User: The target is Histone H1-like repetitive region-containing protein, from Phycisphaerales bacterium.

Target sequence: MAKKTTTKKPTAKKTTAKKVAAKKTVAKKATAKKSATKKTTTKKKASRKAVAKPKPVKTGKGATPAEIGADVVEMIKAQAGDDAIWKKHFHRNVVSTEGAGVAMSWTGMRALREKSQAWMDDHIVHSLEVDGPYVGATGFGIRYTIDTTTKSTGQRMTMTEVGVYNVKNGKVVAEEFMYRF

Starting minibinder sequence: NPDAEAAMYARAVRNFLEEGQIEMLAYFLRMKLFRRKMVDAVARMGDRAERDELIRRAAEHPQLRDFAEEVRRKA

Modelled complex:
């Protein structure tokens, strides 16, 4: 038996899945309301005695990347919505950047909100998984796996992307979304 | 500022093509918002020679051919 053929495996679907969900902002979670699958979050906590109750989350100048990143992840899992996350943790002049090798960027909460709304208007989110925060000296990263259908084309895809967030003076001042093709 | 936004989108199309980021450009063009803004920005470029060159370069890629045709119709 010799060799397997070479092949190519197209594997693909044709769609090839360009899986690139542009997560334009930190959480398109708002669009995942429905699929939130019932991760019942809190019930379990209520029954555990494990007990280190979390301290209230700092905001502003004293808040660290670790504290901010942890709260952002919890707010996404709780489906708090992008606007709540931005108001709590983002600088009003935050810059959002996408486009590997070619930067497109948007500055300020209004631009982020418009971009997020336009994305949500054209997508159905079937599921969103969040992994993180991954904390560094100047910020944090979150990995997203999101399964969507684009309304205007009918194309369904699942994509993994990473958001990287820079923190200064207790606020997120920049975000960049990175994709795997 | 609409003029600055249009300049950003035209610059992004040029840079995607120059850097060979064809899959990334095609991805944004599948989203209705970005497609409309990128088509309008390129079609209204004041430098017609650059516009026509961007159209020609986009048409070299199957994934971008519909985009190139739409810009040509609106230019």
């Amino acid at each position: 038996m010799a060799k397997k053929t070479t092949t190519k495996k197209p594997t693909a679907k044709k769609t090839t899945a360009k899986k690139v969900a542009a997560k334009k902002t930190v959480a398109k979670k708002a669009t995942a309301k429905k699929s939130a699958t019932k991760k019942t979050t809190t019930k379990k906590k209520a029954s555990r005695k494990a007990v280190a109750k979390p301290k209230p989350v700092k905001t502003g100048k004293g808040a660290t990347p670790a504290e901010i990143g942890a709260d952002v992840v919890e707010m996404i899992k709780a489906q708090a919505g992008d606007d709540a996350i931005w108001k709590k943790h983002f600088h009003r002049n935050v810059v959002s950047t996408e486009g590997a090798g070619v930067a497109m960027s948007w500055t300020g909460m209004r631009a982020l909100r418009e971009k997020s709304q336009a994305w949500m208007d054209d997508h159905i989110v079937h599921s969103l998984e969040v992994d993180g925060p991954y904390v560094g000296a100047t910020g944090f990263g979150i990995r997203y796996t999101i399964d969507t259908t684009t309304k205007s084309t009918g194309q369904r895809m699942t994509m993994t992307e990473v958001g990287v967030y820079n923190v200064k003076n207790g606020k997120v001042v920049a975000e960049e979304f990175m994709y795997r093709f | 500022n609409p003029d600055a936004e249009a300049a950003m989108y035209a610059r992004a199309v040029r840079n995607f093509l120059e850097e060979g980021q064809i899959e990334m450009l095609a991805y944004f063009l599948r989203m209705k918002l970005f497609r409309r803004k990128m088509v309008d920005a390129v079609a209204r470029m004041g430098d017609r020679a650059e516009r026509d060159e961007l159209i020609r370069r986009a048409a070299e890629h199957p994934q971008l051919r519909d985009f190139a045709e739409e810009v040509r119709r609106k230019a």

All structures and binding outcomes here are computed predictions, untested by experiment. What does the binder substitution L33G do?

Model: Predicted binding is reduced. In the parent, the best design so far, L33 sits in helix 3 and rests against target A118. The variant has no reliably modelled pose. Glycine removes a hydrophobic side chain and tends to loosen helices, and either effect could explain the loss. L33 stays.

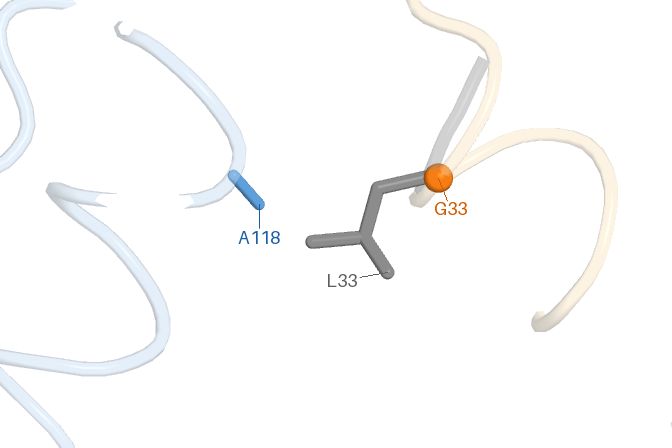
L33G beside target A118, with the variant laid onto the parent's pose, the old side chain gray, the new one orange and target residues blue. Here and below, any dashes link polar atoms that lie close in one sampled model; a bond that most other predictions lack is treated as absent in the text.

User: What about M8F/N15M?

Model: The modelled interface deteriorates. Both positions lie in the binder's helix 1, where M8 grazes target S105 and N15 grazes target V102. The variant cannot be placed with confidence, and the effects of its two substitutions cannot be separated. Neither is kept.

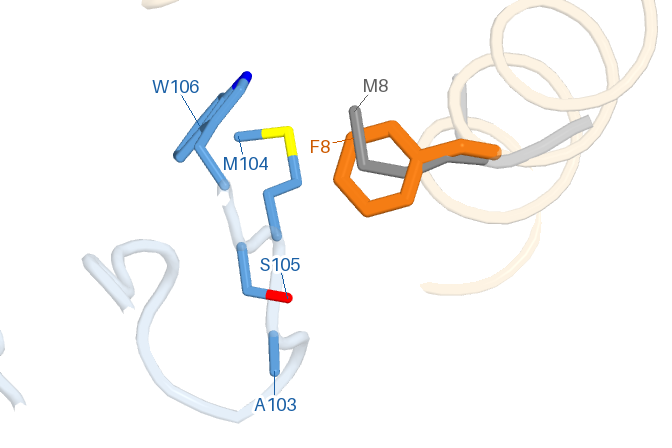
M8F overlaid on the parent's pose, with target A103, M104, S105 and W106.

User: How does M8S/Y9V fare?

Model: It reduces predicted binding. In the parent's helix 1, Y9 lies against target M104, while M8 just reaches target S105. Both replacements are shorter and may leave this target strand less covered, although the variant's pose is uncertain and neither can be blamed alone. The starting design remains the parent.

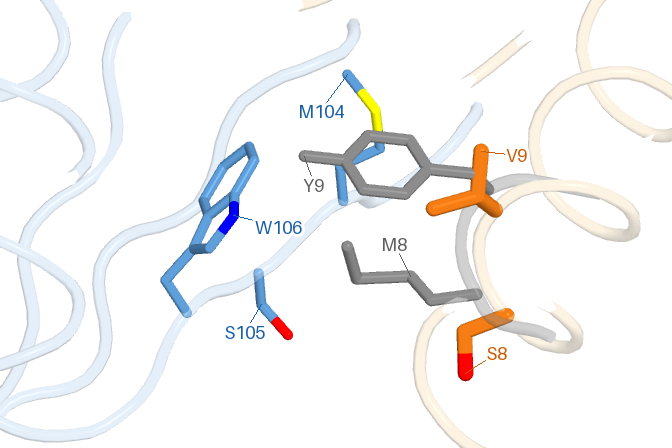
M8S/Y9V overlaid on the parent's pose, with target M104, S105 and W106.

User: And Y27S?

Model: The modelled interface improves. Y27, in helix 2, lies against target V20, A21 and A22, whereas serine makes no consistent contact. The binder shifts and gains contacts elsewhere: M8 settles against target S105, Y9 hydrogen-bonds to target W106, and R30 meets target T153. The bulky ring may have been holding the binder away from a better fit. Y27S is carried forward.

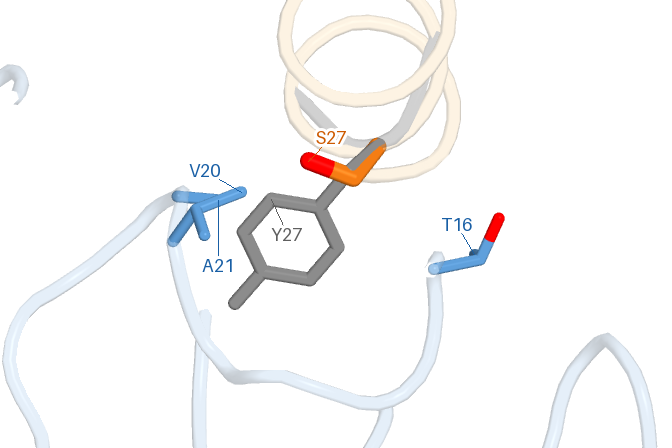
Y27S with target T16, V20 and A21, the old binder laid onto the new pose.

User: What happens with F34M?

Model: Predicted binding is greatly reduced. F34, in helix 3, packs against target A22, W106 and K115, and with methionine no dependable pose emerges. Methionine is hydrophobic too, so the loss suggests that the site favors a flat, rigid ring against the tryptophan and the lysine's carbon chain. The parent keeps F34.

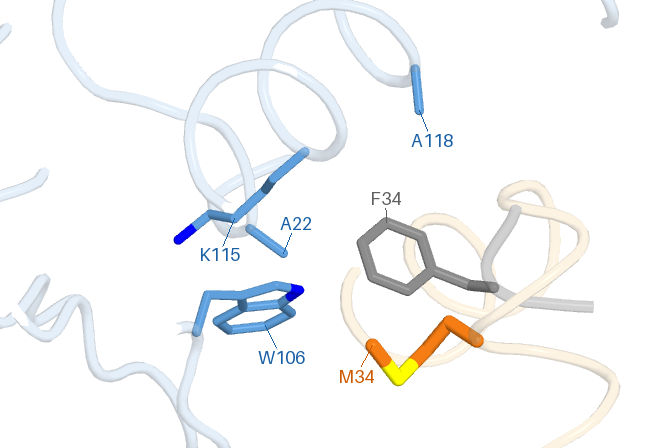
F34M with target A22, W106, K115 and A118.

User: What does M8E do?

Model: The modelled interface deteriorates sharply. Binder M8 now lies along target M104 and S105, and the glutamate variant has no trustworthy placement. A carboxylate is costly to shield from water, so it probably suits this patch less well than methionine's nonpolar chain. M8 is retained.

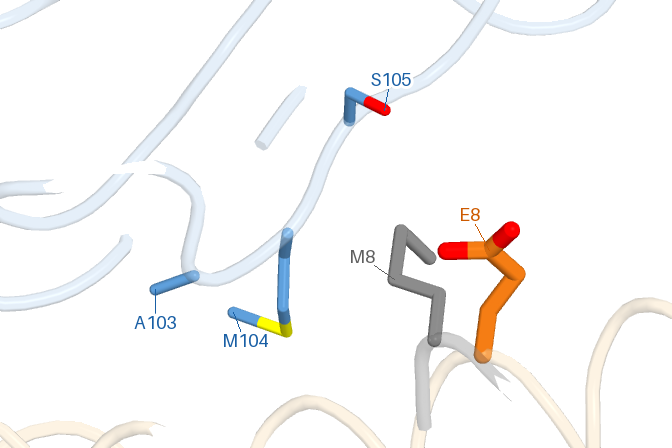
M8E with target A103, M104 and S105.

User: How about A12L?

Model: There is a large reduction in predicted binding. A12, in helix 1, sets its methyl group against target M104. The variant's pose is unresolved, but a likely explanation is that the helix runs too close to the target strand to leave room for leucine. Alanine stays.

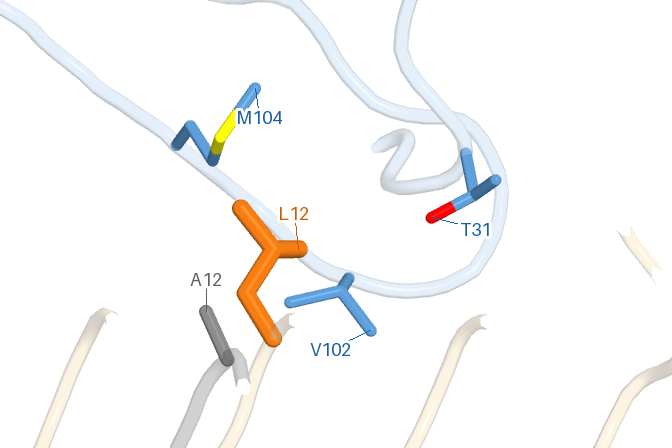
A12L with target T31, V102 and M104.

User: What is the effect of S27L?

Model: Predicted binding is reduced. Binder S27 has no persistent target contact to lose, and the leucine variant cannot be positioned reliably. Since both tyrosine and leucine do worse than serine, this spot in helix 2 appears to disfavor large, hydrophobic side chains. The parent keeps S27.

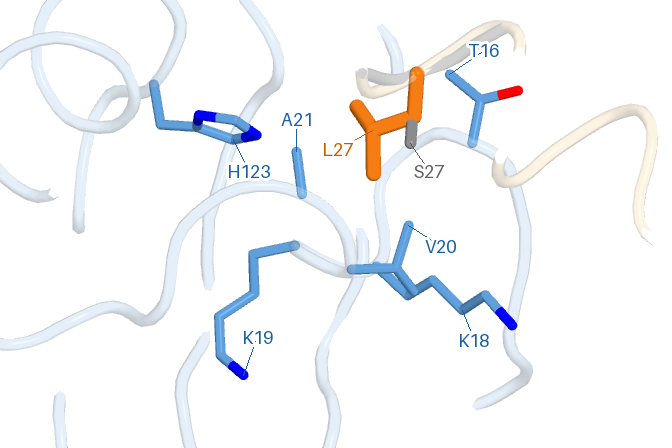
S27L overlaid on the parent's pose, with target T16, K18, K19, V20, A21 and H123.

User: And N15G?

Model: Predicted binding is improved. In this parent, N15 in helix 1 rests against target V102, while glycine only brushes it, and the pose shifts. Removing the side chain may let the helix sit more comfortably by that target loop, though the contacts alone do not explain the gain. N15G joins Y27S in the parent.

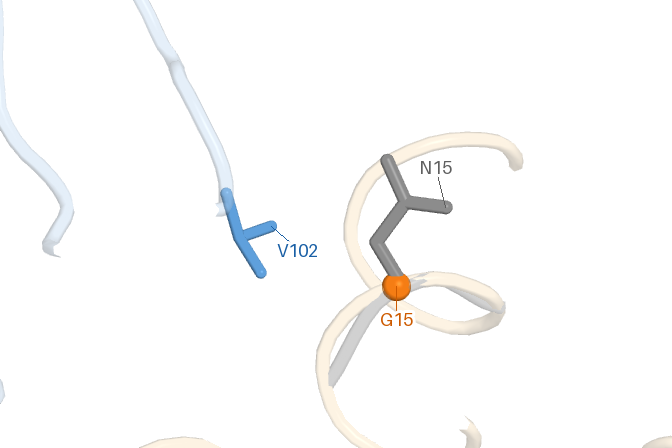
N15G with target V102, the old binder laid onto the new pose.

User: What comes of F16N?

Model: The modelled interface deteriorates severely. F16, in helix 1, covers target V102 and M104. With asparagine, the binder adopts a different pose in which this residue only skims target A100 and V102. A small polar amide seems a poor substitute for a ring spanning hydrophobic side chains. The parent is retained.

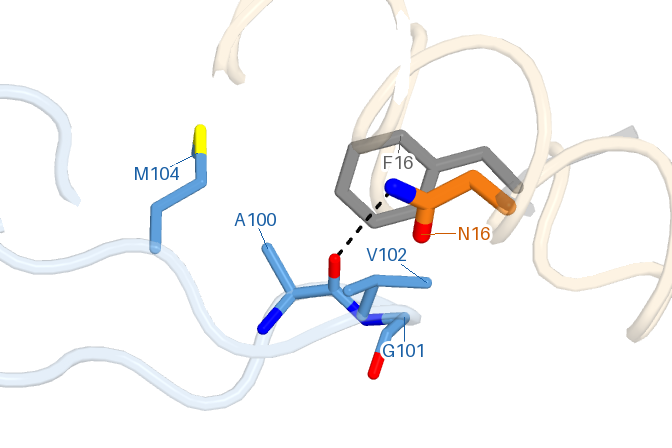
F16N with target A100, G101, V102 and M104.

User: And F16I, at the same position?

Model: Predicted binding is again much reduced. Isoleucine keeps the contact with target V102 but loses target M104, and the binder shifts. Hydrophobic character alone therefore seems insufficient, and the reach and shape of an aromatic ring probably matter. F16I is dropped.

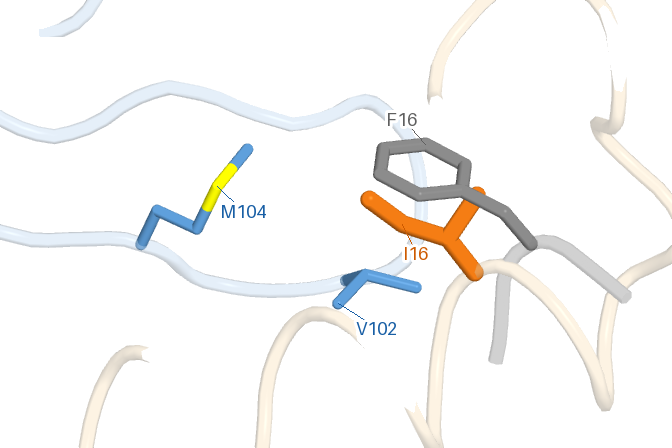
F16I with target V102 and M104.

User: How does R30H/F34L fare?

Model: This pair greatly reduces predicted binding. In the parent, R30 in helix 2 leans on target T153, and F34 sits against target W106, K115 and A118. No convincing pose is found for the variant. Losing the ring at position 34 would fit the F34M result, but a contribution from R30H cannot be excluded. Neither is kept.

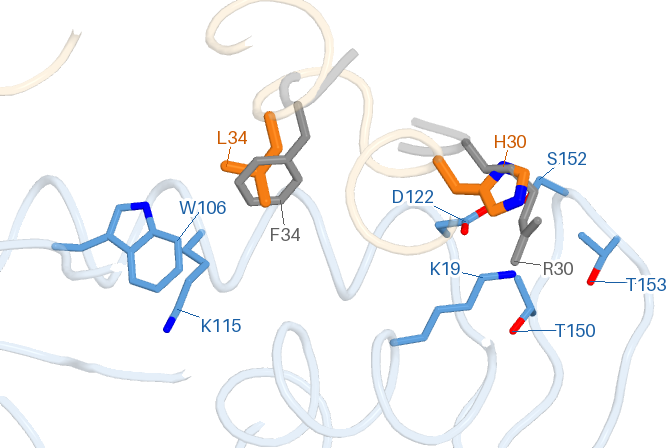
R30H/F34L with target K19, W106, K115, D122, T150, S152 and T153.

User: What about A12L/M38A?

Model: The modelled interface deteriorates badly. Binder A12 packs against target M104, which M38 in helix 3 touches only lightly, and the variant's placement is uncertain. A12L alone is already very unfavorable in an earlier parent, and trimming another side chain near target M104 does not rescue it. The effect of M38A itself is unknown. The parent stands.

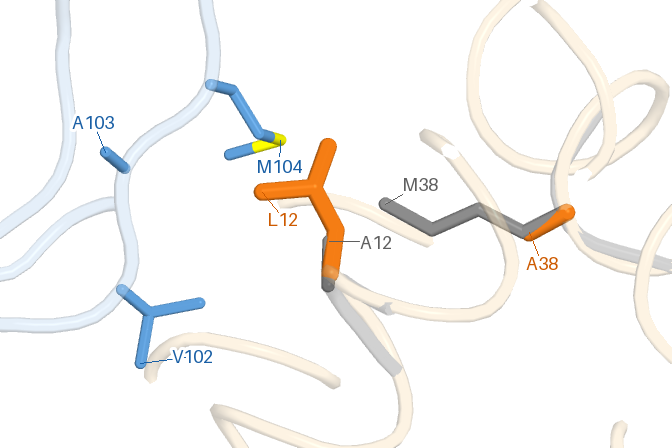
A12L/M38A overlaid on the parent's pose, with target V102, A103 and M104.

User: What does F28W/A58S do?

Model: It improves predicted binding. F28, in helix 2, contacts target M104; tryptophan keeps that contact and also reaches target K24, E98 and W106. Position 58, in helix 4, has no lasting target contact as either alanine or serine. The broader ring is a plausible source of the gain, but no variant isolates it. Both substitutions are carried forward.

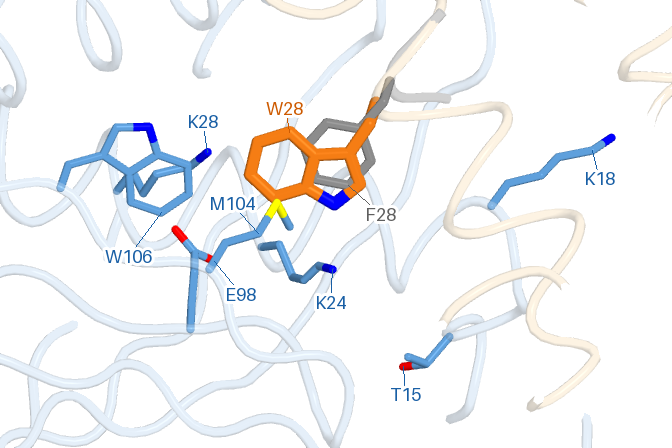
F28W with target T15, K18, K24, K28, E98, M104 and W106.

User: What happens with F16Y/R30G?

Model: The modelled interface improves. Y16 preserves the ring's packing against target V102 and M104 and adds a hydrogen bond to the backbone of target G99. G30 gives up arginine's contact with target T153 and only grazes target D122 and S152. Elsewhere, binder S27 now rests against target K18, and binder M38 against target M104. The hydrogen bond may help, as may the room freed at position 30, but their shares cannot be separated. Both substitutions enter the parent.

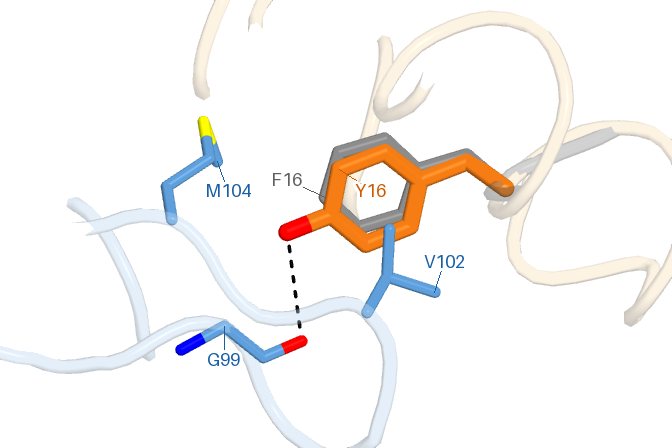
F16Y with target G99, V102 and M104, the old binder laid onto the new pose.

User: How about E19D?

Model: Predicted binding is essentially unchanged. Either acidic residue at this helix 1 position makes only glancing contact with target V102, although the pose shifts. Keeping the charge while shortening a peripheral side chain seems to matter little. The parent keeps E19.

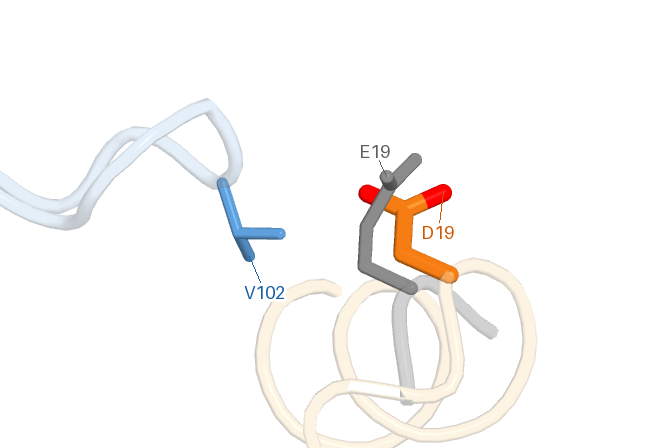
E19D with target V102.

User: Which design is best overall, and what does this target want from a binder?

Model: The best design carries N15G/F16Y/Y27S/F28W/R30G/A58S. Its predicted binding is greatly improved over the start, and its interface is modelled with confidence.

Final sequence: NPDAEAAMYARAVRGYLEEGQIEMLASWLGMKLFRRKMVDAVARMGDRAERDELIRRSAEHPQLRDFAEEVRRKA

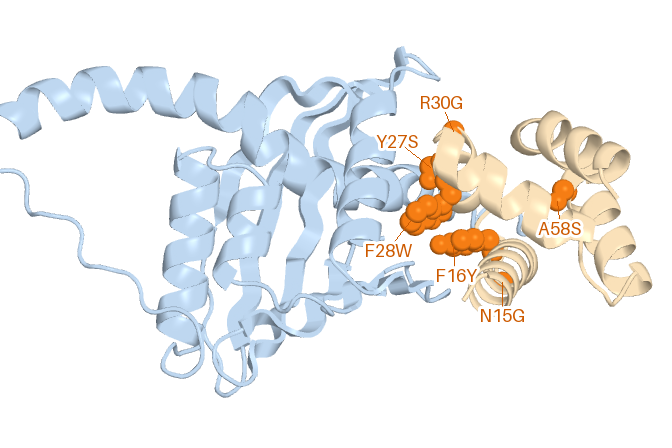
The whole final complex, with the target pale blue, the binder pale orange and the side chains that differ from the start as orange spheres.

The predictions favor a binder that surrounds target M104 and nearby W106 with nonpolar and aromatic side chains. Binder M8, Y9, A12, Y16, W28 and M38 all meet target M104, and Y9 also hydrogen-bonds to target W106. Position 16 does best with an aromatic ring spanning target V102 and M104, with tyrosine also bonding to the backbone of target G99. Position 28 accommodates a tryptophan reaching target E98 and W106, though both Y16 and W28 are tested only alongside another substitution.

A second patch lies on the target helix around A118, met by binder M31, L33 and F34. Here the predictions favor keeping leucine at 33 and phenylalanine at 34, whose ring links that helix to target W106. Binder Q21 hydrogen-bonds to the backbone of target A100 and binder M24 lies against target F181, but no variant probes them.

Small residues are favored at three binder positions: alanine at 12, glycine at 15 and serine at 27. The predictions argue against added bulk at 12 or 27, a negative charge at 8, glycine at 33, and loss of the aromatic ring at 16 or 34, even when its replacement is hydrophobic.